# Mutating an antibody Fv against a mycobacterial transcriptional regulatory protein

The target, a transcriptional regulatory protein from Mycobacteriaceae: MATTKPDKLRDRQLVELRNAYEGGASIRTLAASTGRSYGSVHSMLRESGVAMRSRGGPNHRTRSR

The starting antibody Fv: VH: QVQLQQSGSELVRPGASVKLSCKASGYTFTSLGVHWVKQRPGQGLEWIGTIVLQSGRKYYDEKFKNKATLTVDTSSSTAFMQLSSLTSEDSAVYFCTRFVYDDETEETYQYWGQGTLVTVSA VL: QAVVTQESALTTSPGETVTLTCRSSTGAVRLPQIANWVQEKPDHFFTGLIGDGNVRAPGVPARFSGSLIGHKAALTITGAQTEDESVYFCALIYSPPLVFGGGTKLTVL

A model of the two together, with the target as the first chain:
Amino acid sequence: MATTKPDKLRDRQLVELRNAYEGGASIRTLAASTGRSYGSVHSMLRESGVAMRSRGGPNHRTRSR
Amino acid sequence: QVQLQQSGSELVRPGASVKLSCKASGYTFTSLGVHWVKQRPGQGLEWIGTIVLQSGRKYYDEKFKNKATLTVDTSSSTAFMQLSSLTSEDSAVYFCTRFVYDDETEETYQYWGQGTLVTVSA
Amino acid sequence: QAVVTQESALTTSPGETVTLTCRSSTGAVRLPQIANWVQEKPDHFFTGLIGDGNVRAPGVPARFSGSLIGHKAALTITGAQTEDESVYFCALIYSPPLVFGGGTKLTVL
Repeated sequence: MATTKPDKLRDRQLVELRNAYEGGASIRTLAASTGRSYGSVHSMLRESGVAMRSRGGPNHRTRSR
Repeated sequence: QVQLQQSGSELVRPGASVKLSCKASGYTFTSLGVHWVKQRPGQGLEWIGTIVLQSGRKYYDEKFKNKATLTVDTSSSTAFMQLSSLTSEDSAVYFCTRFVYDDETEETYQYWGQGTLVTVSA
Repeated sequence: QAVVTQESALTTSPGETVTLTCRSSTGAVRLPQIANWVQEKPDHFFTGLIGDGNVRAPGVPARFSGSLIGHKAALTITGAQTEDESVYFCALIYSPPLVFGGGTKLTVL
């Protein structure tokens, strides 16, 4: 279908990526599991409205020593 | 280090509501979800819903959309789940959990609260 | 929506290799790489074993590994120990953000 607007399939794919990412999946694993590039998944997550994860993780990184 | 501390057991009557809490310590908020999970005796685990702390986005399993309400208080790092219109089917242990993958360190973590027993009894 | 299926029970012996599997009724090709494995010990004590498909959590013994076998996520215990007797849950992250399987009761005799 037309690539200038999301179709129902693409809209569902965006939501699915967002759900998985916010559930705890990595971009790298989402790329591998969907057959997409890392950059493609990253771009789709931004398009879906996801706040991309910062460098913060559990207990703030201590490796900045 | 990171702990999820859940509120104490609840004994409630049918038709009432209960609000369960899950306090995170040793963790800064990110775009990660807090998952709420139900386990009835002798049963497996059921996902109830997820709240994403920074964005406020909430996800519910269809079976729980009219049963559970998820909220968060960011100042206290506490997630809440209110269960309404309680019946005996709601008697269970309820867990909060966080599934974390750090893309920079490539490490995974699962944090589980200790569980809150809810007993609905006339 | 998605139903996640696991073996209900498996029996093994100390020193043996055992494989637990997990599949989804939807999107099986994509799901095994997003699998998470959780061990339930007595008194509702849950310990995460494997996340993001195949990444072992810190402190988890090396005998536990996650992989893809066919269209299923797999948890393999190489050289099972008596303390591995537990219930193991597969949790799949995709859409919805989380779905659990029914759990596999592993007996080590």

Antibody residues are marked HC (heavy chain) or LC (light chain), and unmarked residues belong to the target. Numbering is sequential along each chain.

The site centered on a helix ending in E22 and G23, the G24–S26 loop, and the following helix, which carries R28 and T29. Every structure and effect described here came from computer modelling of the interface, not from measurement. Each variant was built on and compared with the best design so far, called the reference.

## Variant 1

HC Y27M came with LC D52Y and LC I93V. HC Y27 had touched G57 and P58, LC D52 had hydrogen-bonded to S26 and T29, and LC I93 had rested against A20, G23 and G24.

The variant was predicted to perform worse than the reference. It could not be placed reliably, although a bulky tyrosine might have disrupted the aspartate's hydrogen bonds.

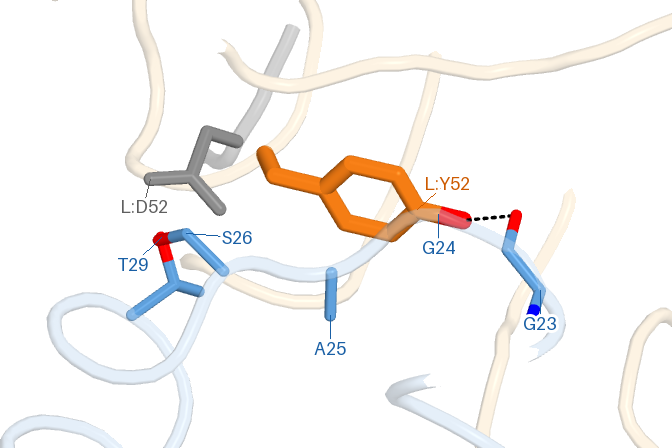
LC D52Y is shown near S26 and T29, with the old side chain gray, the new one orange and target residues blue. Only one of the repeated predictions is pictured each time, with dashes for its possible hydrogen bonds; only those that persist from model to model count as bonds in the text.

## Variant 2

HC G33R and HC R57D altered two partners of E22: the glycine had made a backbone hydrogen bond, and the arginine a salt bridge.

With these mutations, predicted binding declined. No dependable pose emerged, but aspartate would plausibly repel E22, and arginine may not fit the glycine's space.

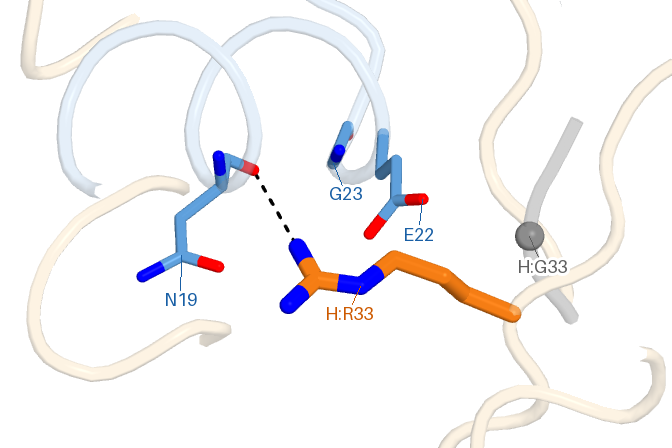
HC G33R is shown near N19, E22 and G23.

## Variant 3

HC S31G, HC R57E and LC Y94L replaced, respectively, a hydrogen-bond partner of A51, the salt-bridging arginine and a tyrosine grazing the first helix.

Much predicted affinity was lost. The pose was uncertain, though a negative charge facing E22 was again a suspect.

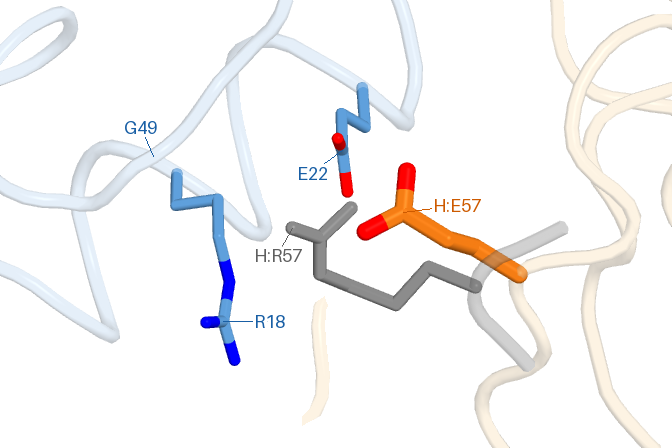
HC R57E, overlaid on the reference pose, is shown near R18 and E22.

## Variant 4

LC R30A, LC Q33L and LC I93L were combined. The arginine had brushed E16, the glutamine had no lasting contact, and the isoleucine had touched A20, G23 and G24.

The changes left predicted affinity about the same, and none was kept. LC L93 traded A20 for A25, apparently an even exchange.

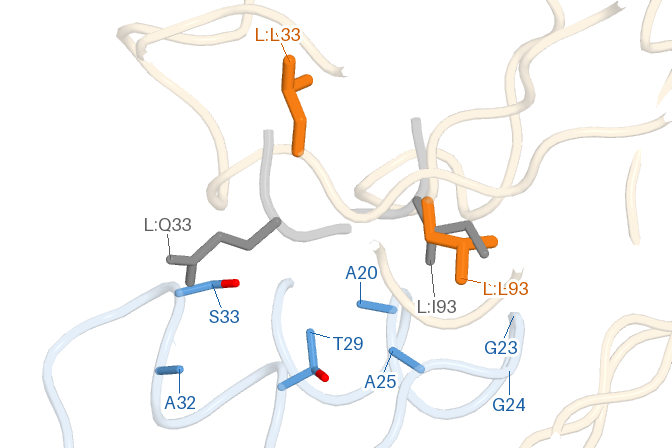
LC I93L and LC Q33L are shown with A20, G23–A25 and S33.

## Variant 5

HC E107P and HC Y111H, at positions without steady contacts, accompanied LC I93M beside G23 and G24.

In the model, this variant performed on par with the reference and was set aside. Methionine touched only G23. HC D103 gained a hydrogen bond to the R28 backbone while HC Y101 left S26, so gains and losses may have cancelled.

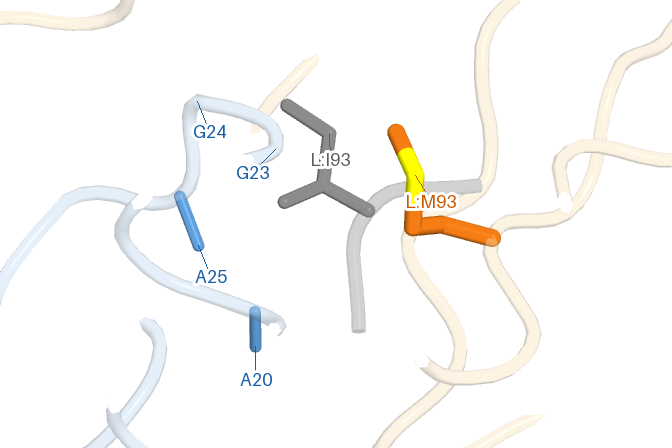
LC I93M is shown near A20 and G23–A25.

## Variant 6

HC L53P was paired with HC Y101L. The original leucine had no steady contact, while the tyrosine had leaned on S26.

Predicted binding improved, and this became the reference. HC L101 still touched S26 and added a backbone hydrogen bond with G24. HC Q54 engaged G49–A51, although HC H35 lost G23. The smaller leucine may have let the backbones approach, but the proline could also have contributed.

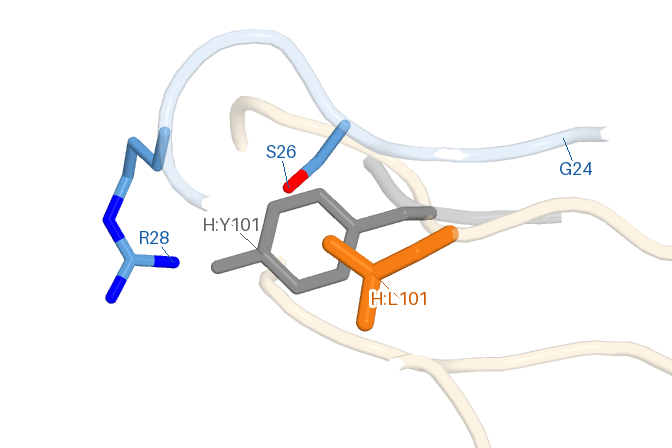
HC Y101L is shown near G24, S26 and R28.

## Variant 7

HC S31N came with HC K58T and LC P32L. Only the serine had held the target, at A51.

Predicted affinity was gained, and all three mutations were carried forward. Asparagine kept the A51 hydrogen bond, HC H35 recovered G23 and HC R57 packed against E22 again, while HC Q54 lost its contacts. This reshuffling did not clearly explain the gain.

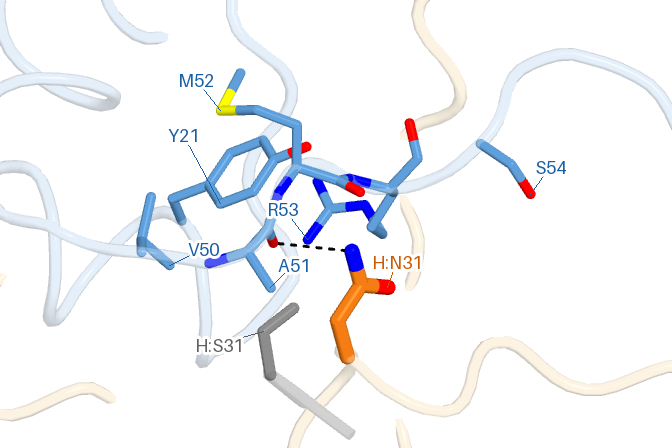
HC S31N is shown near Y21, V50 and A51.

## Variant 8

HC R57P, HC Y59K and HC L101M changed the E22 salt-bridge partner, a tyrosine hydrogen-bonded to R18, N19 and E22, and the leucine on the G24–S26 loop.

Together they sharply decreased predicted affinity, leaving no reliable pose. Removing two polar partners of E22 was a likely cause, and methionine's own effect could not be separated.

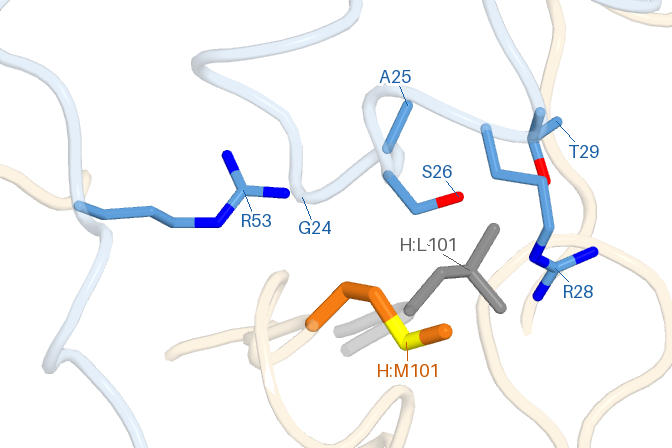
HC L101M is shown near G24–S26 and R28.

## Variant 9

HC L32R, LC L31S and LC I93L came next. HC L32 had touched R53, LC L31 had grazed S33, and LC I93 had contacted A20 and G23.

The variant was predicted to outperform the reference and replaced it. HC R32 hydrogen-bonded to Y21 and the backbones of G24 and A25, LC L93 covered G23–A25, and HC D103 reached Y38. Arginine's several hydrogen-bond donors suit exposed backbone carbonyls, making it a plausible but unproven source of the gain.

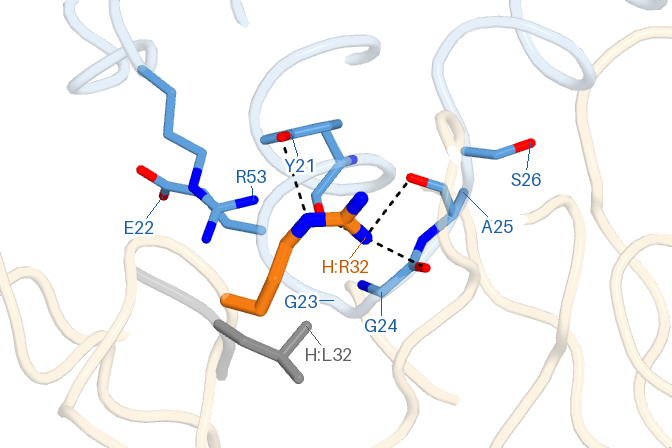
HC L32R is shown near Y21, G24, A25 and R53.

## Variant 10

LC I34V, LC G53T and LC P96N replaced an isoleucine against T29, a glycine without steady contact and a proline skimming N19.

Predicted binding declined steeply. Valine touched A25 instead of T29, and the other two made no lasting contact. HC D103 lost Y38 and its bond to the R28 backbone, suggesting that light-chain changes can loosen the neighboring heavy-chain loop.

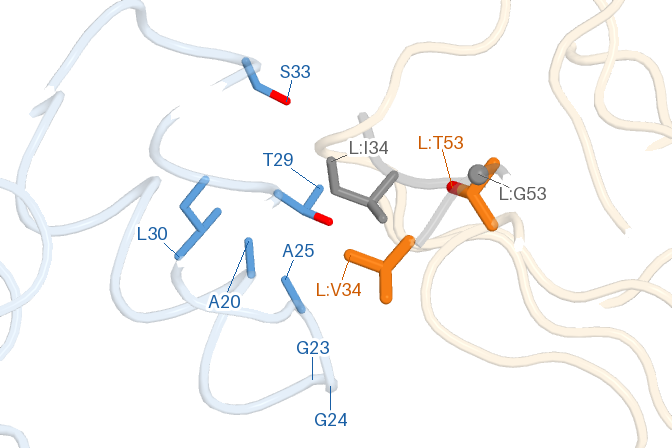
LC I34V and LC G53T are shown with A25, T29 and L30.

## Variant 11

HC V100G, HC L101Y and LC S95W were introduced together. The valine had grazed G24, the leucine had covered G24–S26, and the serine had touched E16 and N19.

A large loss of affinity was predicted. The pose shifted, with tryptophan on A20 and G23–A25, while HC R32 lost Y21 and HC Y101 lacked the G24 bond. The larger rings may have crowded the loop.

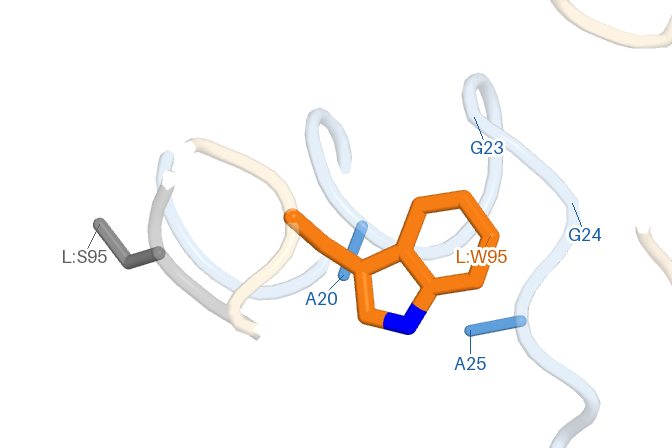
LC S95W is shown near A20 and G23–A25, with the reference overlaid on the new pose.

## Variant 12

HC L101K and HC D103Y came with LC L32I. HC L101 had held G24–S26, HC D103 had hydrogen-bonded to the I27 and R28 backbones, and LC L32 had touched S33.

The changes decreased predicted affinity. In a shifted pose, neither new HC residue held the target, and LC I32 met L30. Aspartate suits the free backbone amides at a helix's start, so losing that cap probably contributed.

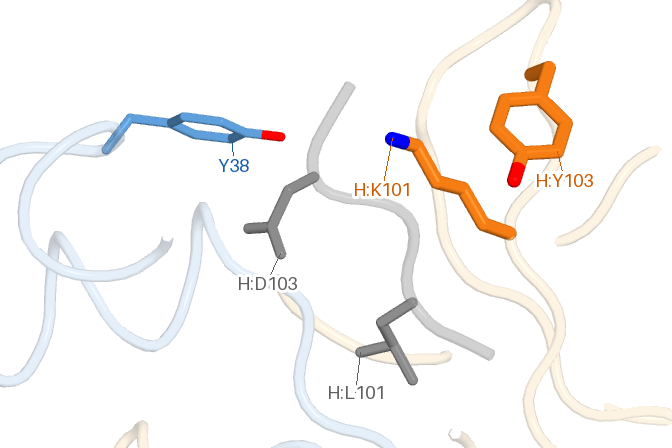
HC D103Y and HC L101K are shown with Y38, the reference overlaid on the new pose.

## Variant 13

HC N31M, HC D103W and LC L32T replaced the asparagine contacting Y21, V50 and A51, the aspartate at I27 and R28, and the leucine on S33.

This variant was predicted to perform far worse than the reference. The antibody shifted: methionine only grazed the target, tryptophan lay against G57 and P58, and threonine met L30. The larger, more hydrophobic HC side chains presumably could not replace the lost hydrogen bonds.

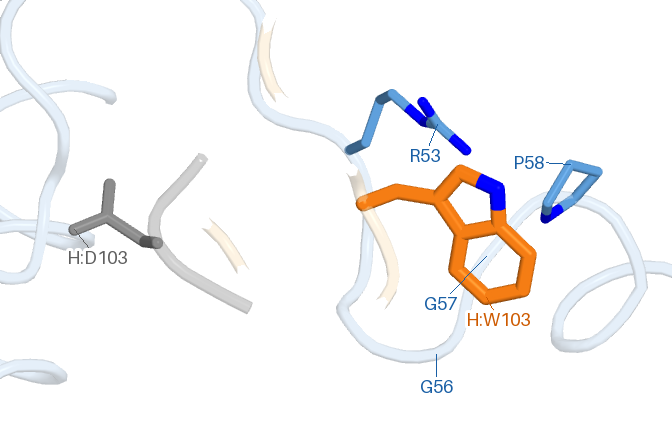
HC D103W is shown near G57 and P58, with the reference overlaid on the new pose.

## Variant 14

HC V52S and HC L101Y changed a valine against E22 and the leucine on G24–S26.

Predicted binding fell sharply, even though serine hydrogen-bonded to E22. Tyrosine kept only S26, and HC R57 no longer packed against E22. As in variants 6 and 11, the design with leucine at HC 101 fared better, perhaps through the G24 backbone bond, though this mutation was never tested alone.

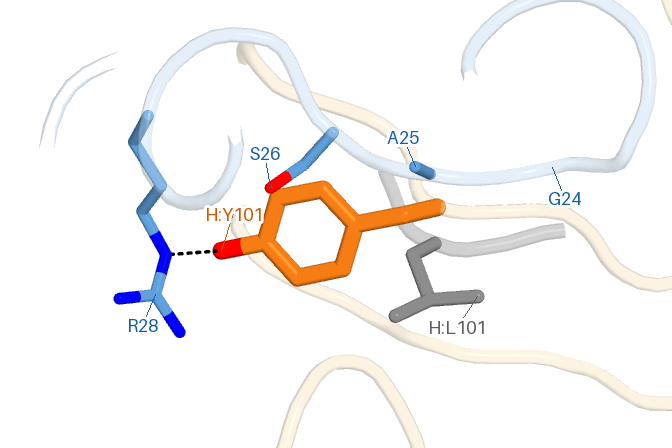
HC L101Y is shown near G24–S26 and R28.

## Variant 15

HC N31S and HC R32L restored starting residues, alongside LC A28T at a position without steady contact. The asparagine had touched Y21, V50 and A51, and the arginine had bonded to Y21, G24 and A25.

Predicted affinity was lost. The pose shifted, serine kept only A51, and leucine returned to R53. This supported a role for the arginine's hydrogen bonds without isolating it.

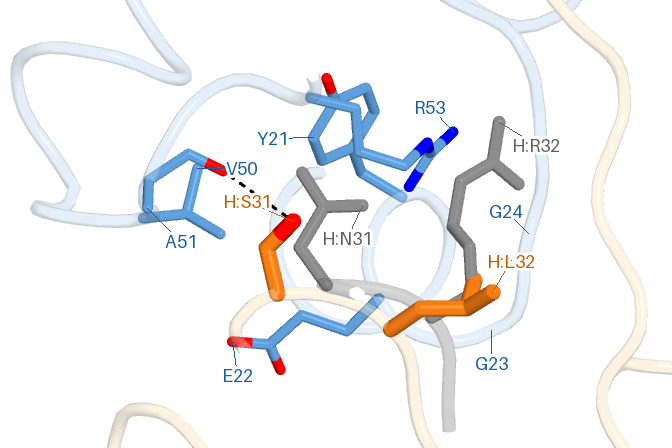
HC R32L and HC N31S are shown near Y21, G24, A51 and R53.

## The resulting design

Variant 9 was the best overall, predicted to bind far better than the start, with moderate confidence in its modelled interface. It carried HC S31N, HC L32R, HC L53P, HC K58T, HC Y101L, LC L31S, LC P32L and LC I93L.

Its sequence: VH: QVQLQQSGSELVRPGASVKLSCKASGYTFTNRGVHWVKQRPGQGLEWIGTIVPQSGRTYYDEKFKNKATLTVDTSSSTAFMQLSSLTSEDSAVYFCTRFVLDDETEETYQYWGQGTLVTVSA VL: QAVVTQESALTTSPGETVTLTCRSSTGAVRSLQIANWVQEKPDHFFTGLIGDGNVRAPGVPARFSGSLIGHKAALTITGAQTEDESVYFCALLYSPPLVFGGGTKLTVL

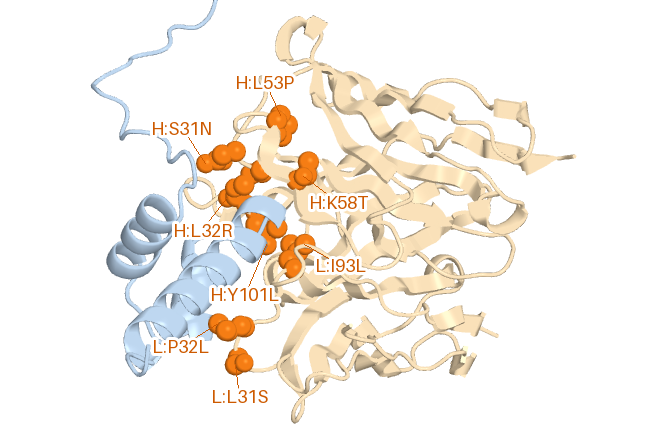
The final complex is shown with the target pale blue, the antibody pale orange and mutated side chains as orange spheres.

## What this target wants from a binder

Because mutations always came in groups, these preferences are inferences. The predictions favored hydrogen bonds to exposed target backbone: arginine at HC 32 for G24 and A25, aspartate at HC 103 for I27 and R28, and a small polar residue at HC 31 for A51. They favored medium aliphatic side chains around the central loop and T29, namely leucine at HC 101, leucine or isoleucine at LC 93, and isoleucine at LC 34. They also favored keeping HC G33, HC V52, HC R57 and HC Y59 around E22, and LC D52 beside T29.

The predictions disfavored designs with acidic residues at HC 57, or with large aromatic rings introduced at HC 101, HC 103, LC 52 or LC 95.